Mutational analysis of an antibody Fv designed against a bacterial Smr domain-containing protein

Target sequence: MDLHTFAPRDLPDVVRDYLEECVTHGFREVRLIHGRGTGTQRRIVRSVLTGNPLVESFADAPPERGGWGATVVRLREGPHTAHKDR

Starting Fv sequence: VH: QVQLVQSGGGVVQPRRSLRLSCAASGFLFITRDMHWVRQAPGKGLEWVAVILHDGSEKYYADSVKGRFTVSRDNSKNTLYLQMNSLRAEDTSVYYCARPLHVHGLLPWDEATLGTWGQGTLVTVSS VL: QPVLTQPPSASGSPGQRVTISCSGSSSNIGSMSVNWYQQLPGTAPKLLIYSNNKRPSGVPDRFSGSKSGTSASLAISGLQSEDEAVYYCAAGDSSNSYVAVFGGGTKLTVL

Backbone model:
Amino acid sequence: MDLHTFAPRDLPDVVRDYLEECVTHGFREVRLIHGRGTGTQRRIVRSVLTGNPLVESFADAPPERGGWGATVVRLREGPHTAHKDR
Amino acid sequence: QVQLVQSGGGVVQPRRSLRLSCAASGFLFITRDMHWVRQAPGKGLEWVAVILHDGSEKYYADSVKGRFTVSRDNSKNTLYLQMNSLRAEDTSVYYCARPLHVHGLLPWDEATLGTWGQGTLVTVSS
Amino acid sequence: QPVLTQPPSASGSPGQRVTISCSGSSSNIGSMSVNWYQQLPGTAPKLLIYSNNKRPSGVPDRFSGSKSGTSASLAISGLQSEDEAVYYCAAGDSSNSYVAVFGGGTKLTVL
């Protein structure tokens, strides 16, 4: 998901909403594109990811996938996320 | 709880302008692309326009390109359609519509319209 | 002219099964998800089928969708009088995934 145009104030809600929808659709890995800039968006995104119970782990994207300008997130598959709607 | 409440329709003369509004509630507006679809009386659905969730890209049907402008104000959770140089063939019920999925989730399914507004009639007559 | 081709009308008796066809091309139905909308008289369209064959919450399982090649089909089993409506097929386009294309609609009459 491309995040670089969102205001920093909105990023926590946007990231949480997106991750919840991803888990509902059965995704295990997603990429959040926040850009490099001043690092403000990256810092906020990673702070939200650290506190999110749906997140197993996260890291900078490899160079071919955006590098420092994107974060790759692995998602937990909990009991309540095993829906038939996939 | 997802709602799209439309306003701004009416009767206008040809070559005049009108702006439609679509007020969104019950979801995080800034994560969704937004569409306009119209339906002429007794006719089928015609896709009109889309604006991406951040306003960065806009696409139009050929029938309205250059005359209509889609816009959004994410601070007000509101979608707009500015209709200029109106013609008799623009007479339709105009629907705003929200995609089923957040932007960027399913690339082959971005244009599935999950929620529709109630519709706003625009009549262009002399 | 609608981009996707549907029959203009269909009919069936209560309890019967009706199918509605939709024909497109490799750039739409052939490569993008197919969805279906139901429009009851005097109301806005409602999403009925998405991702070719999936039902949103609240849509009965007597509605089903399928896709083969550049064609799609909506099936309605156990037909009821309240199913009398206009049905539209739709898809995205491979040249621009944000654009929707529609069929011309099929008016279903319940006899």

The site on this Smr domain-containing protein comprises helical residues Asp10, Asp13, Val14, Asp17, Tyr18, Glu21, Cys22, Thr24 and His25, and loop residues Met1, Thr5, Phe6, Ala7 and Phe27. Binder residues carry the prefix H: (heavy chain) or L: (light chain) and are numbered sequentially along each chain; target residues have no prefix. All structures and outcomes here are computed predictions, not experimental measurements. The starting design, which has no reliably modelled pose, is the first lead.

Candidate 1 mutates H:aspartate 54 to tyrosine and H:leucine 105 to glycine. It is predicted to bind far better and becomes the current lead. A defined pose emerges in which H:Tyr54, in CDR-H2, rests against Phe6 and hydrogen-bonds to Asp10 and the Ala7 backbone. Tyrosine plausibly suits this aromatic and acidic patch better than aspartate, although removing bulk at H:105 in CDR-H3, where glycine makes no lasting contact, may also contribute.

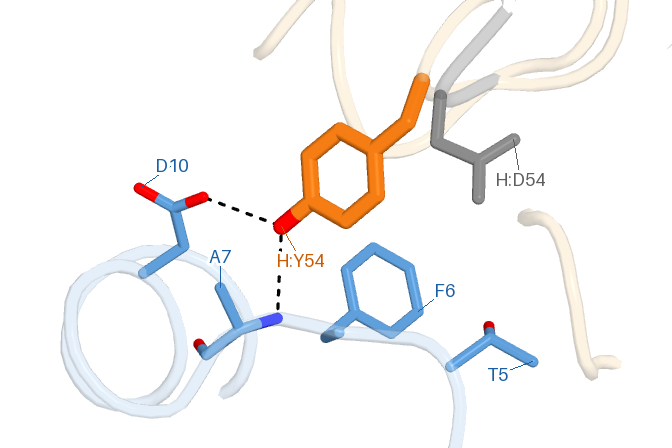
H:aspartate 54 to tyrosine near Phe6, Ala7 and Asp10, with the old binder overlaid on the new pose (old side chain gray, new orange, target blue). Each close-up shows one of several predicted models, with close polar atoms joined by dashes; some don't hold up in repeat predictions, and the text doesn't count them.

Candidate 2, H:leucine 28 to histidine with H:histidine 103 to valine, scores far below the current lead. H:Leu28 in CDR-H1 lies against Asp13, Val14 and Asp17, and H:His103 in CDR-H3 hydrogen-bonds to Thr5. A valine side chain cannot make that bond, and the mutant has no dependable pose.

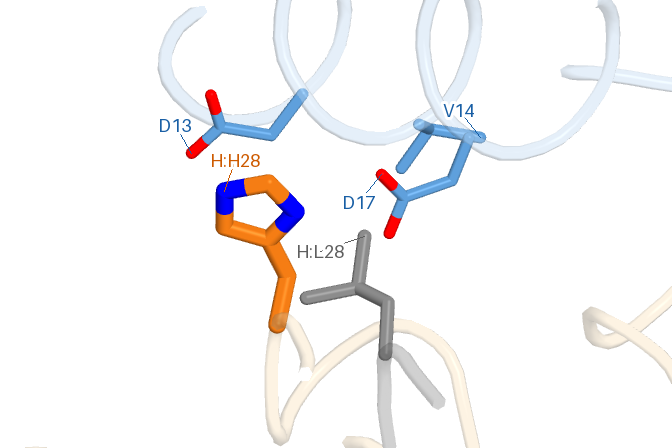
H:leucine 28 to histidine beside Asp13, Val14 and Asp17.

Candidate 3 changes H:threonine 31 to leucine, H:arginine 32 to histidine and H:leucine 100 to isoleucine, and is predicted to bind much worse. In the lead, CDR-H1 places H:Thr31 against Val14 and H:Arg32 in a salt bridge with Glu21, which H:Leu100 only grazes. The pose becomes uncertain, perhaps because a mostly neutral histidine cannot replace the charge.

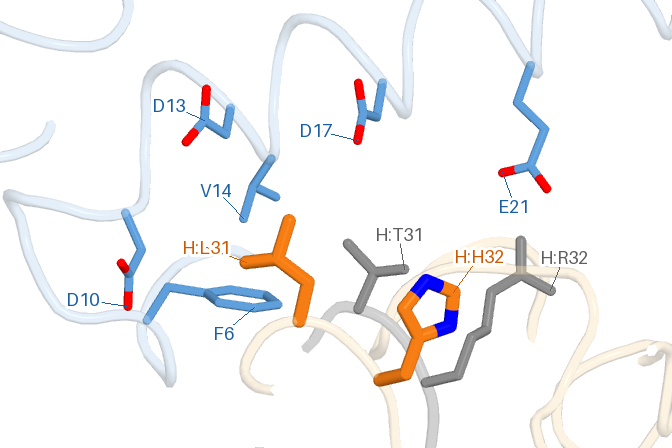
H:threonine 31 to leucine and H:arginine 32 to histidine, with Val14, Asp17 and Glu21.

Candidate 4 combines H:leucine 28 to histidine, H:glycine 55 to glutamate and H:leucine 106 to phenylalanine. The set is predicted to be harmless but no improvement, so the lead stands. In a shifted pose, H:His28 hydrogen-bonds to Asp13, and H:Phe106 in CDR-H3 meets Tyr18, Glu21, Cys22, His25 and Phe27, where leucine has no stable contact. Neither residue at H:55 engages the target. Losing the H:Gly104 backbone bond to Asp2 may offset the gains.

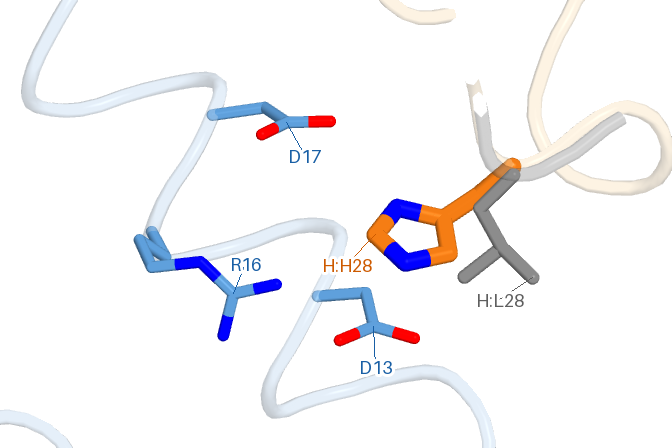
H:leucine 28 to histidine near Asp13, Arg16 and Asp17, with the old binder overlaid on the new pose.

Candidate 5, H:aspartate 33 to glycine with H:leucine 106 to phenylalanine, scores below the lead. The pose shifts, H:Phe106 merely brushes Tyr18 and Phe27, and H:Leu28 leaves Val14. H:33 has no persistent target contact in either form, so any effect there is presumably indirect, through the shape of CDR-H1.

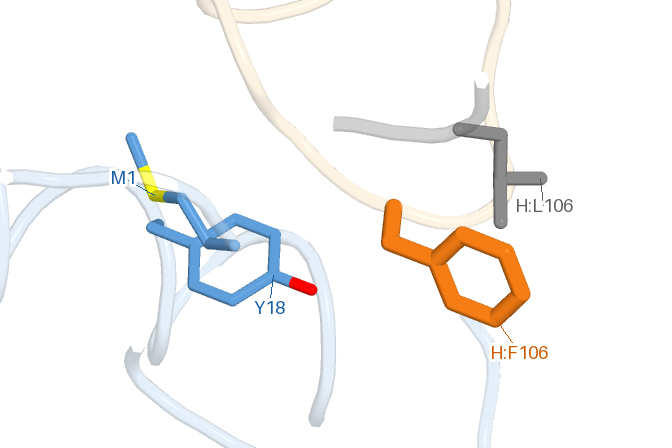
H:leucine 106 to phenylalanine, with Met1 and Tyr18.

Candidate 6 carries H:leucine 28 to histidine, H:arginine 32 to lysine and H:leucine 106 to phenylalanine. It is predicted to bind better, and all three are kept. As the pose shifts, H:His28 sits against Asp13 and hydrogen-bonds to Asp17, H:Lys32 preserves the Glu21 salt bridge, and H:Phe106 makes the broad contacts seen in candidate 4. H:His101 gains a hydrogen bond to Glu21, and H:Val102 reaches Val14. The advantage over candidate 4 could come from lysine at H:32 or from avoiding glutamate at H:55.

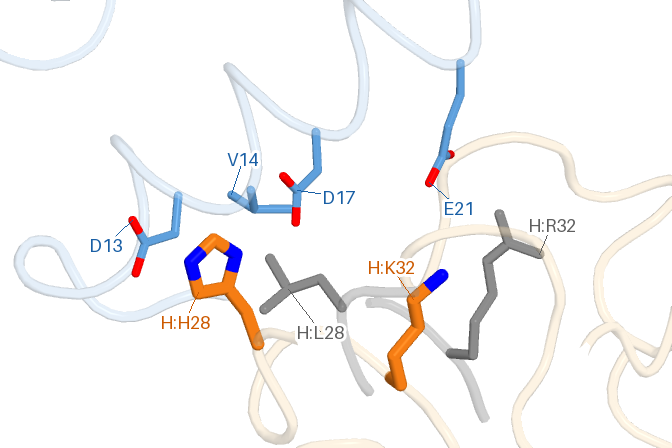
H:leucine 28 to histidine and H:arginine 32 to lysine, with Asp13, Asp17 and Glu21.

In candidate 7, H:glycine 105 to aspartate and L:lysine 54 to arginine are together predicted to be very harmful. Where glycine skims Met1 and Tyr18, aspartate presses on Tyr18 and brings negative charge close to Glu21. Repulsion may explain the accompanying loss of the H:Lys32 salt bridge. In CDR-L2, arginine retains little of lysine's contact with His25.

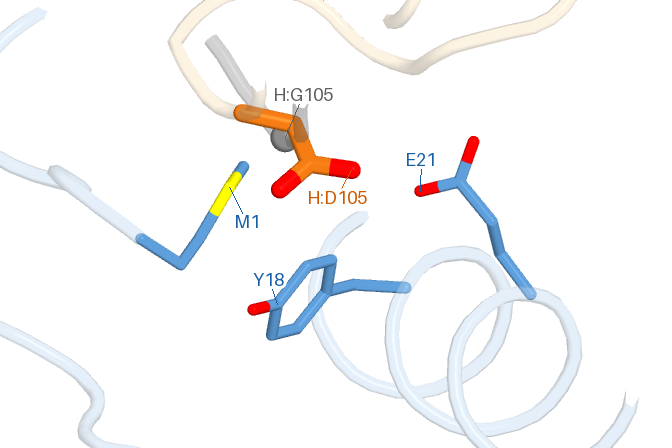
H:glycine 105 to aspartate among Met1, Tyr18 and Glu21.

Candidate 8 mutates H:glycine 104 to methionine and L:serine 51 to asparagine, and is predicted to bind worse. Methionine, like glycine, only grazes Met1, while L:Asn51 loses serine's faint contact with His25. His25 gains a hydrogen bond from L:Tyr50 but loses packing from H:Phe106 and L:Lys54, apparently a poor exchange.

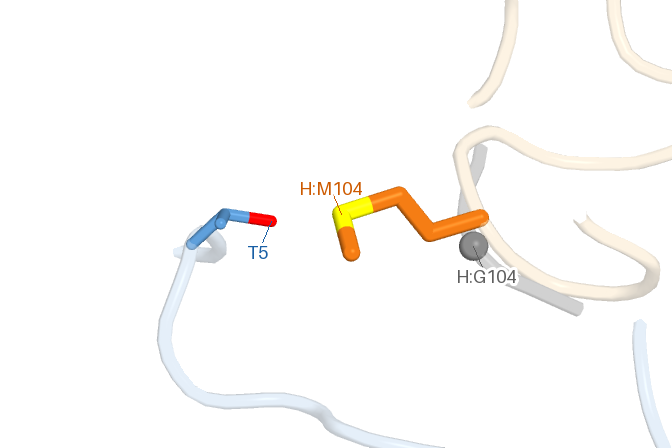
H:glycine 104 to methionine, with Thr5.

Candidate 9, H:tryptophan 108 to glutamate with L:serine 97 to proline, scores above the current lead and replaces it. H:Trp108 in CDR-H3 has only marginal contact with Phe27, and neither H:Glu108 nor L:Pro97 in CDR-L3 steadily engages the target. The contacts do not explain this gain.

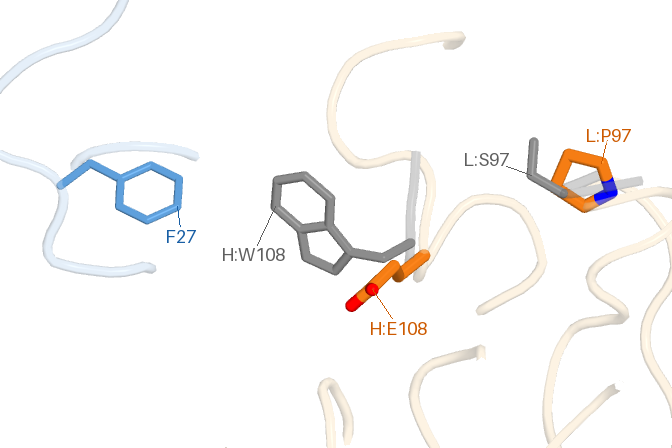
H:tryptophan 108 to glutamate and L:serine 97 to proline, with Phe27.

Candidate 10 changes H:leucine 100 to isoleucine and H:glycine 104 to glutamate. It scores far below the lead and cannot be placed reliably. The original residues touch Glu21 and Met1 only lightly, so the cause may be altered loop geometry or added negative charge facing an acidic site.

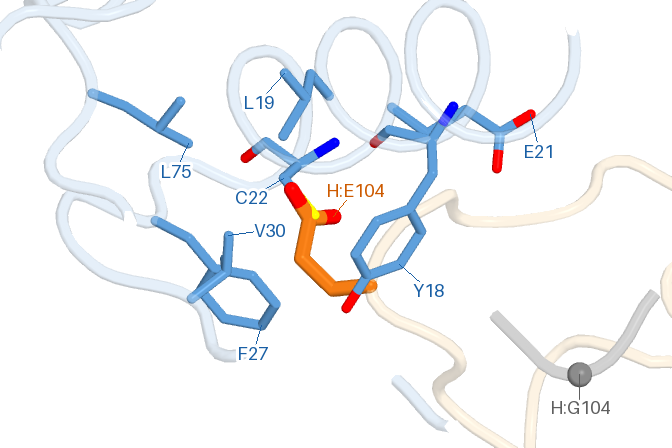
H:glycine 104 to glutamate, overlaid on the earlier pose, with Tyr18, Glu21, Cys22 and Phe27.

With H:valine 102 to leucine and H:phenylalanine 106 to tyrosine, candidate 11 is predicted to bind far worse. H:Leu102 reaches Asp17 but gives up valine's packing and backbone hydrogen bond with Glu21. H:Tyr106 hydrogen-bonds to His25 but leaves Tyr18 and Cys22, and the H:Lys32 salt bridge breaks. There may be little room for larger side chains here.

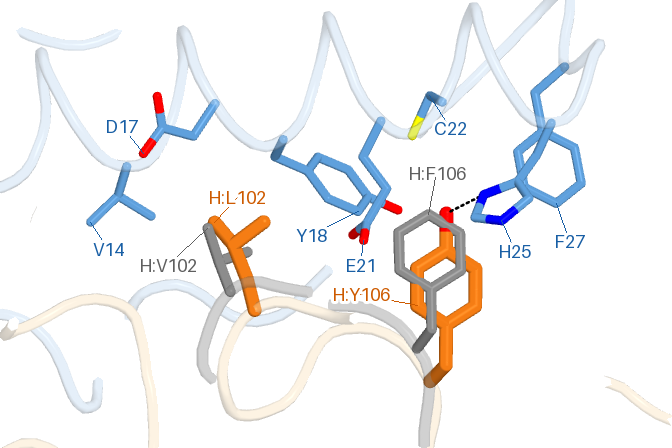
H:valine 102 to leucine and H:phenylalanine 106 to tyrosine, with Tyr18, Glu21 and His25.

Candidate 12 pairs H:isoleucine 30 to phenylalanine with H:histidine 103 to tyrosine, a combination predicted to be strongly harmful. H:Phe30 in CDR-H1 adds Asp13 to isoleucine's contact with Asp10, but H:Thr31 loses Asp13. H:Tyr103 keeps Phe6 and loses Thr5, while H:Tyr54 comes off Phe6. The larger rings seem to displace their neighbours.

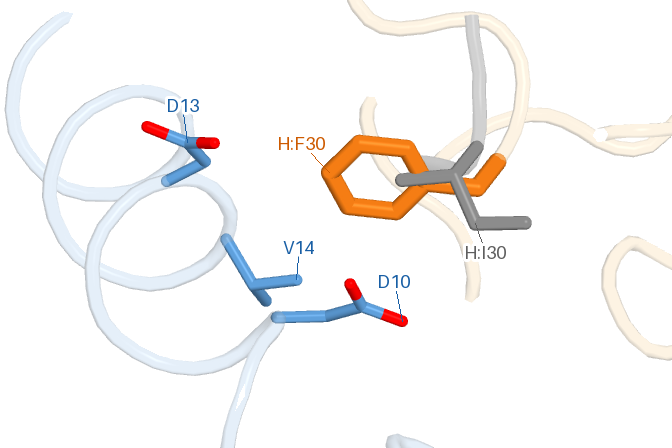
H:isoleucine 30 to phenylalanine beside Asp10, Asp13 and Val14.

Candidate 13, H:histidine 28 to leucine with H:histidine 103 to leucine, scores far below the lead. The histidines normally engage Asp13 and Asp17, and Thr5 and Phe6, respectively; without them no convincing pose remains. Because candidate 1 docks with H:Leu28, H:103 is the likelier cause.

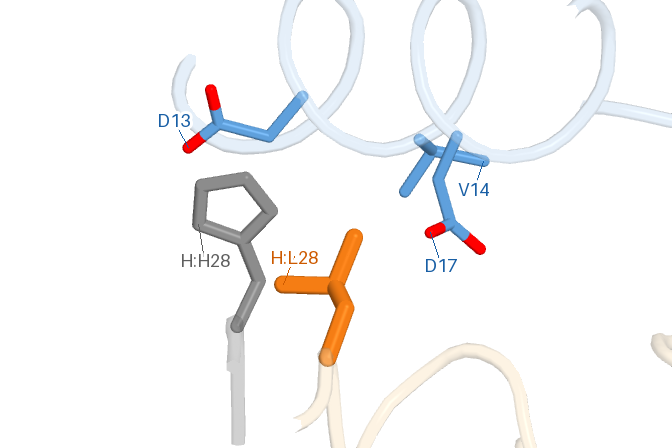
H:histidine 28 to leucine beside Asp13, Val14 and Asp17.

Candidate 14 mutates H:tyrosine 54 to phenylalanine and L:serine 51 to tyrosine, and is predicted to bind worse. Lacking the hydroxyl, H:Phe54 loses the hydrogen bonds to Ala7 and Asp10 and rests only on Thr5. L:Tyr51 contacts His25 more fully than serine does, seemingly without compensating.

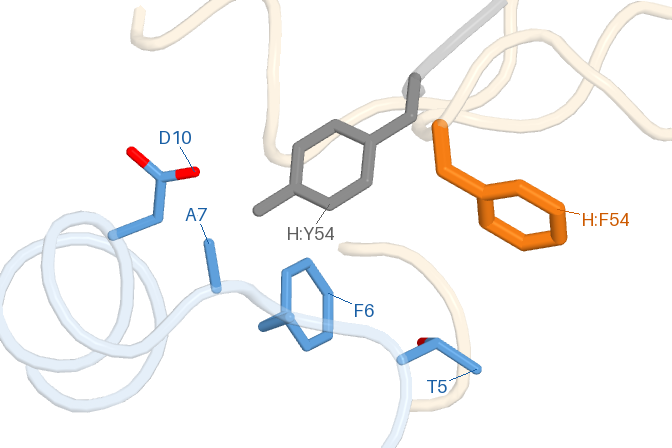
H:tyrosine 54 to phenylalanine, with Thr5, Phe6, Ala7 and Asp10.

In candidate 15, H:leucine 100 to isoleucine and H:valine 102 to methionine are jointly predicted to be harmful. H:Ile100 still just grazes Glu21. H:Met102 keeps the backbone bond to Glu21 but packs against Asp17 instead, and H:His101 loses its hold on Glu21, which may account for the decline.

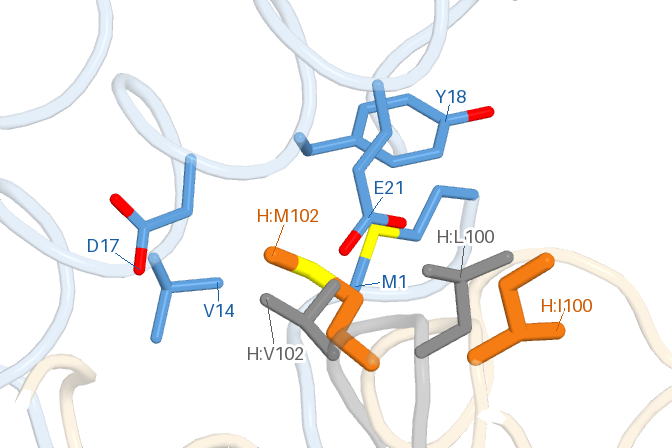
H:valine 102 to methionine and H:leucine 100 to isoleucine, with Val14, Asp17, Tyr18 and Glu21.

Candidate 16 changes H:tyrosine 54 to tryptophan, H:histidine 103 to phenylalanine and H:phenylalanine 106 to leucine. It is predicted to bind much worse. The mutations replace residues that grip both ends of the site, around Phe6 and Phe27, and the pose is no longer well defined. Their separate effects cannot be resolved.

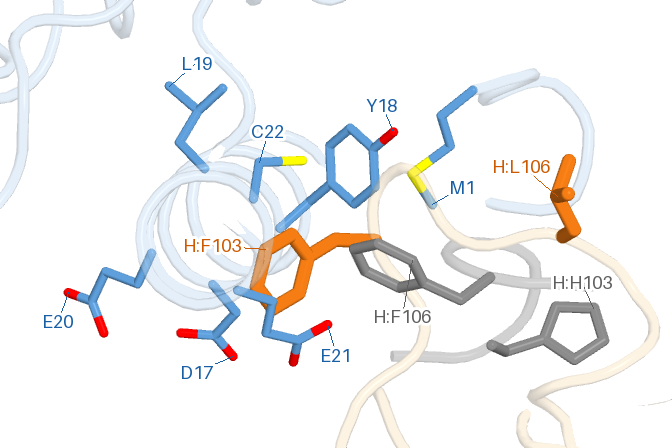
H:histidine 103 to phenylalanine and H:phenylalanine 106 to leucine, overlaid on the earlier pose, with Met1, Tyr18, Glu21 and Cys22.

The best design overall is candidate 9, which has a confidently modelled interface and is predicted to bind far better than the start. It carries H:His28, H:Lys32, H:Tyr54, H:Gly105, H:Phe106, H:Glu108 and L:Pro97.

Final sequence: VH: QVQLVQSGGGVVQPRRSLRLSCAASGFHFITKDMHWVRQAPGKGLEWVAVILHYGSEKYYADSVKGRFTVSRDNSKNTLYLQMNSLRAEDTSVYYCARPLHVHGGFPEDEATLGTWGQGTLVTVSS VL: QPVLTQPPSASGSPGQRVTISCSGSSSNIGSMSVNWYQQLPGTAPKLLIYSNNKRPSGVPDRFSGSKSGTSASLAISGLQSEDEAVYYCAAGDSSNPYVAVFGGGTKLTVL

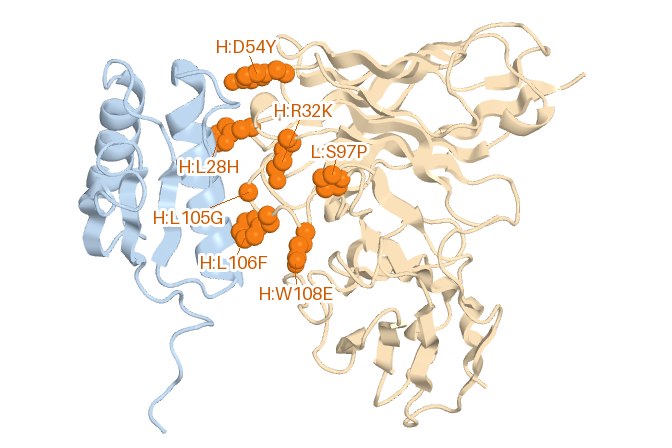
The final complex, with the target pale blue, the binder pale orange and side chains that differ from the start as orange spheres.

Since mutations are always tested in groups, preferences at single positions are inferences. The predictions favor an interface carried by the heavy chain. Around Thr5 to Asp10, they favor tyrosine at H:54 and histidines at H:53 and H:103, rings able both to pack and to hydrogen-bond. Along the acidic helix, they favor hydrogen-bonding histidines at H:28 and H:101, a positive charge at H:32 for Glu21, and modestly sized H:Ile30, H:Thr31 and H:Val102. Phenylalanine at H:106 covers the Tyr18, Cys22 and Phe27 patch, while L:Tyr50 and L:Lys54 rest on His25. The predictions disfavor replacing H:His103, enlarging H:Val102, dropping the H:Tyr54 hydroxyl, placing isoleucine at H:100, and exchanging the glycines at H:104 and H:105, especially for acidic residues.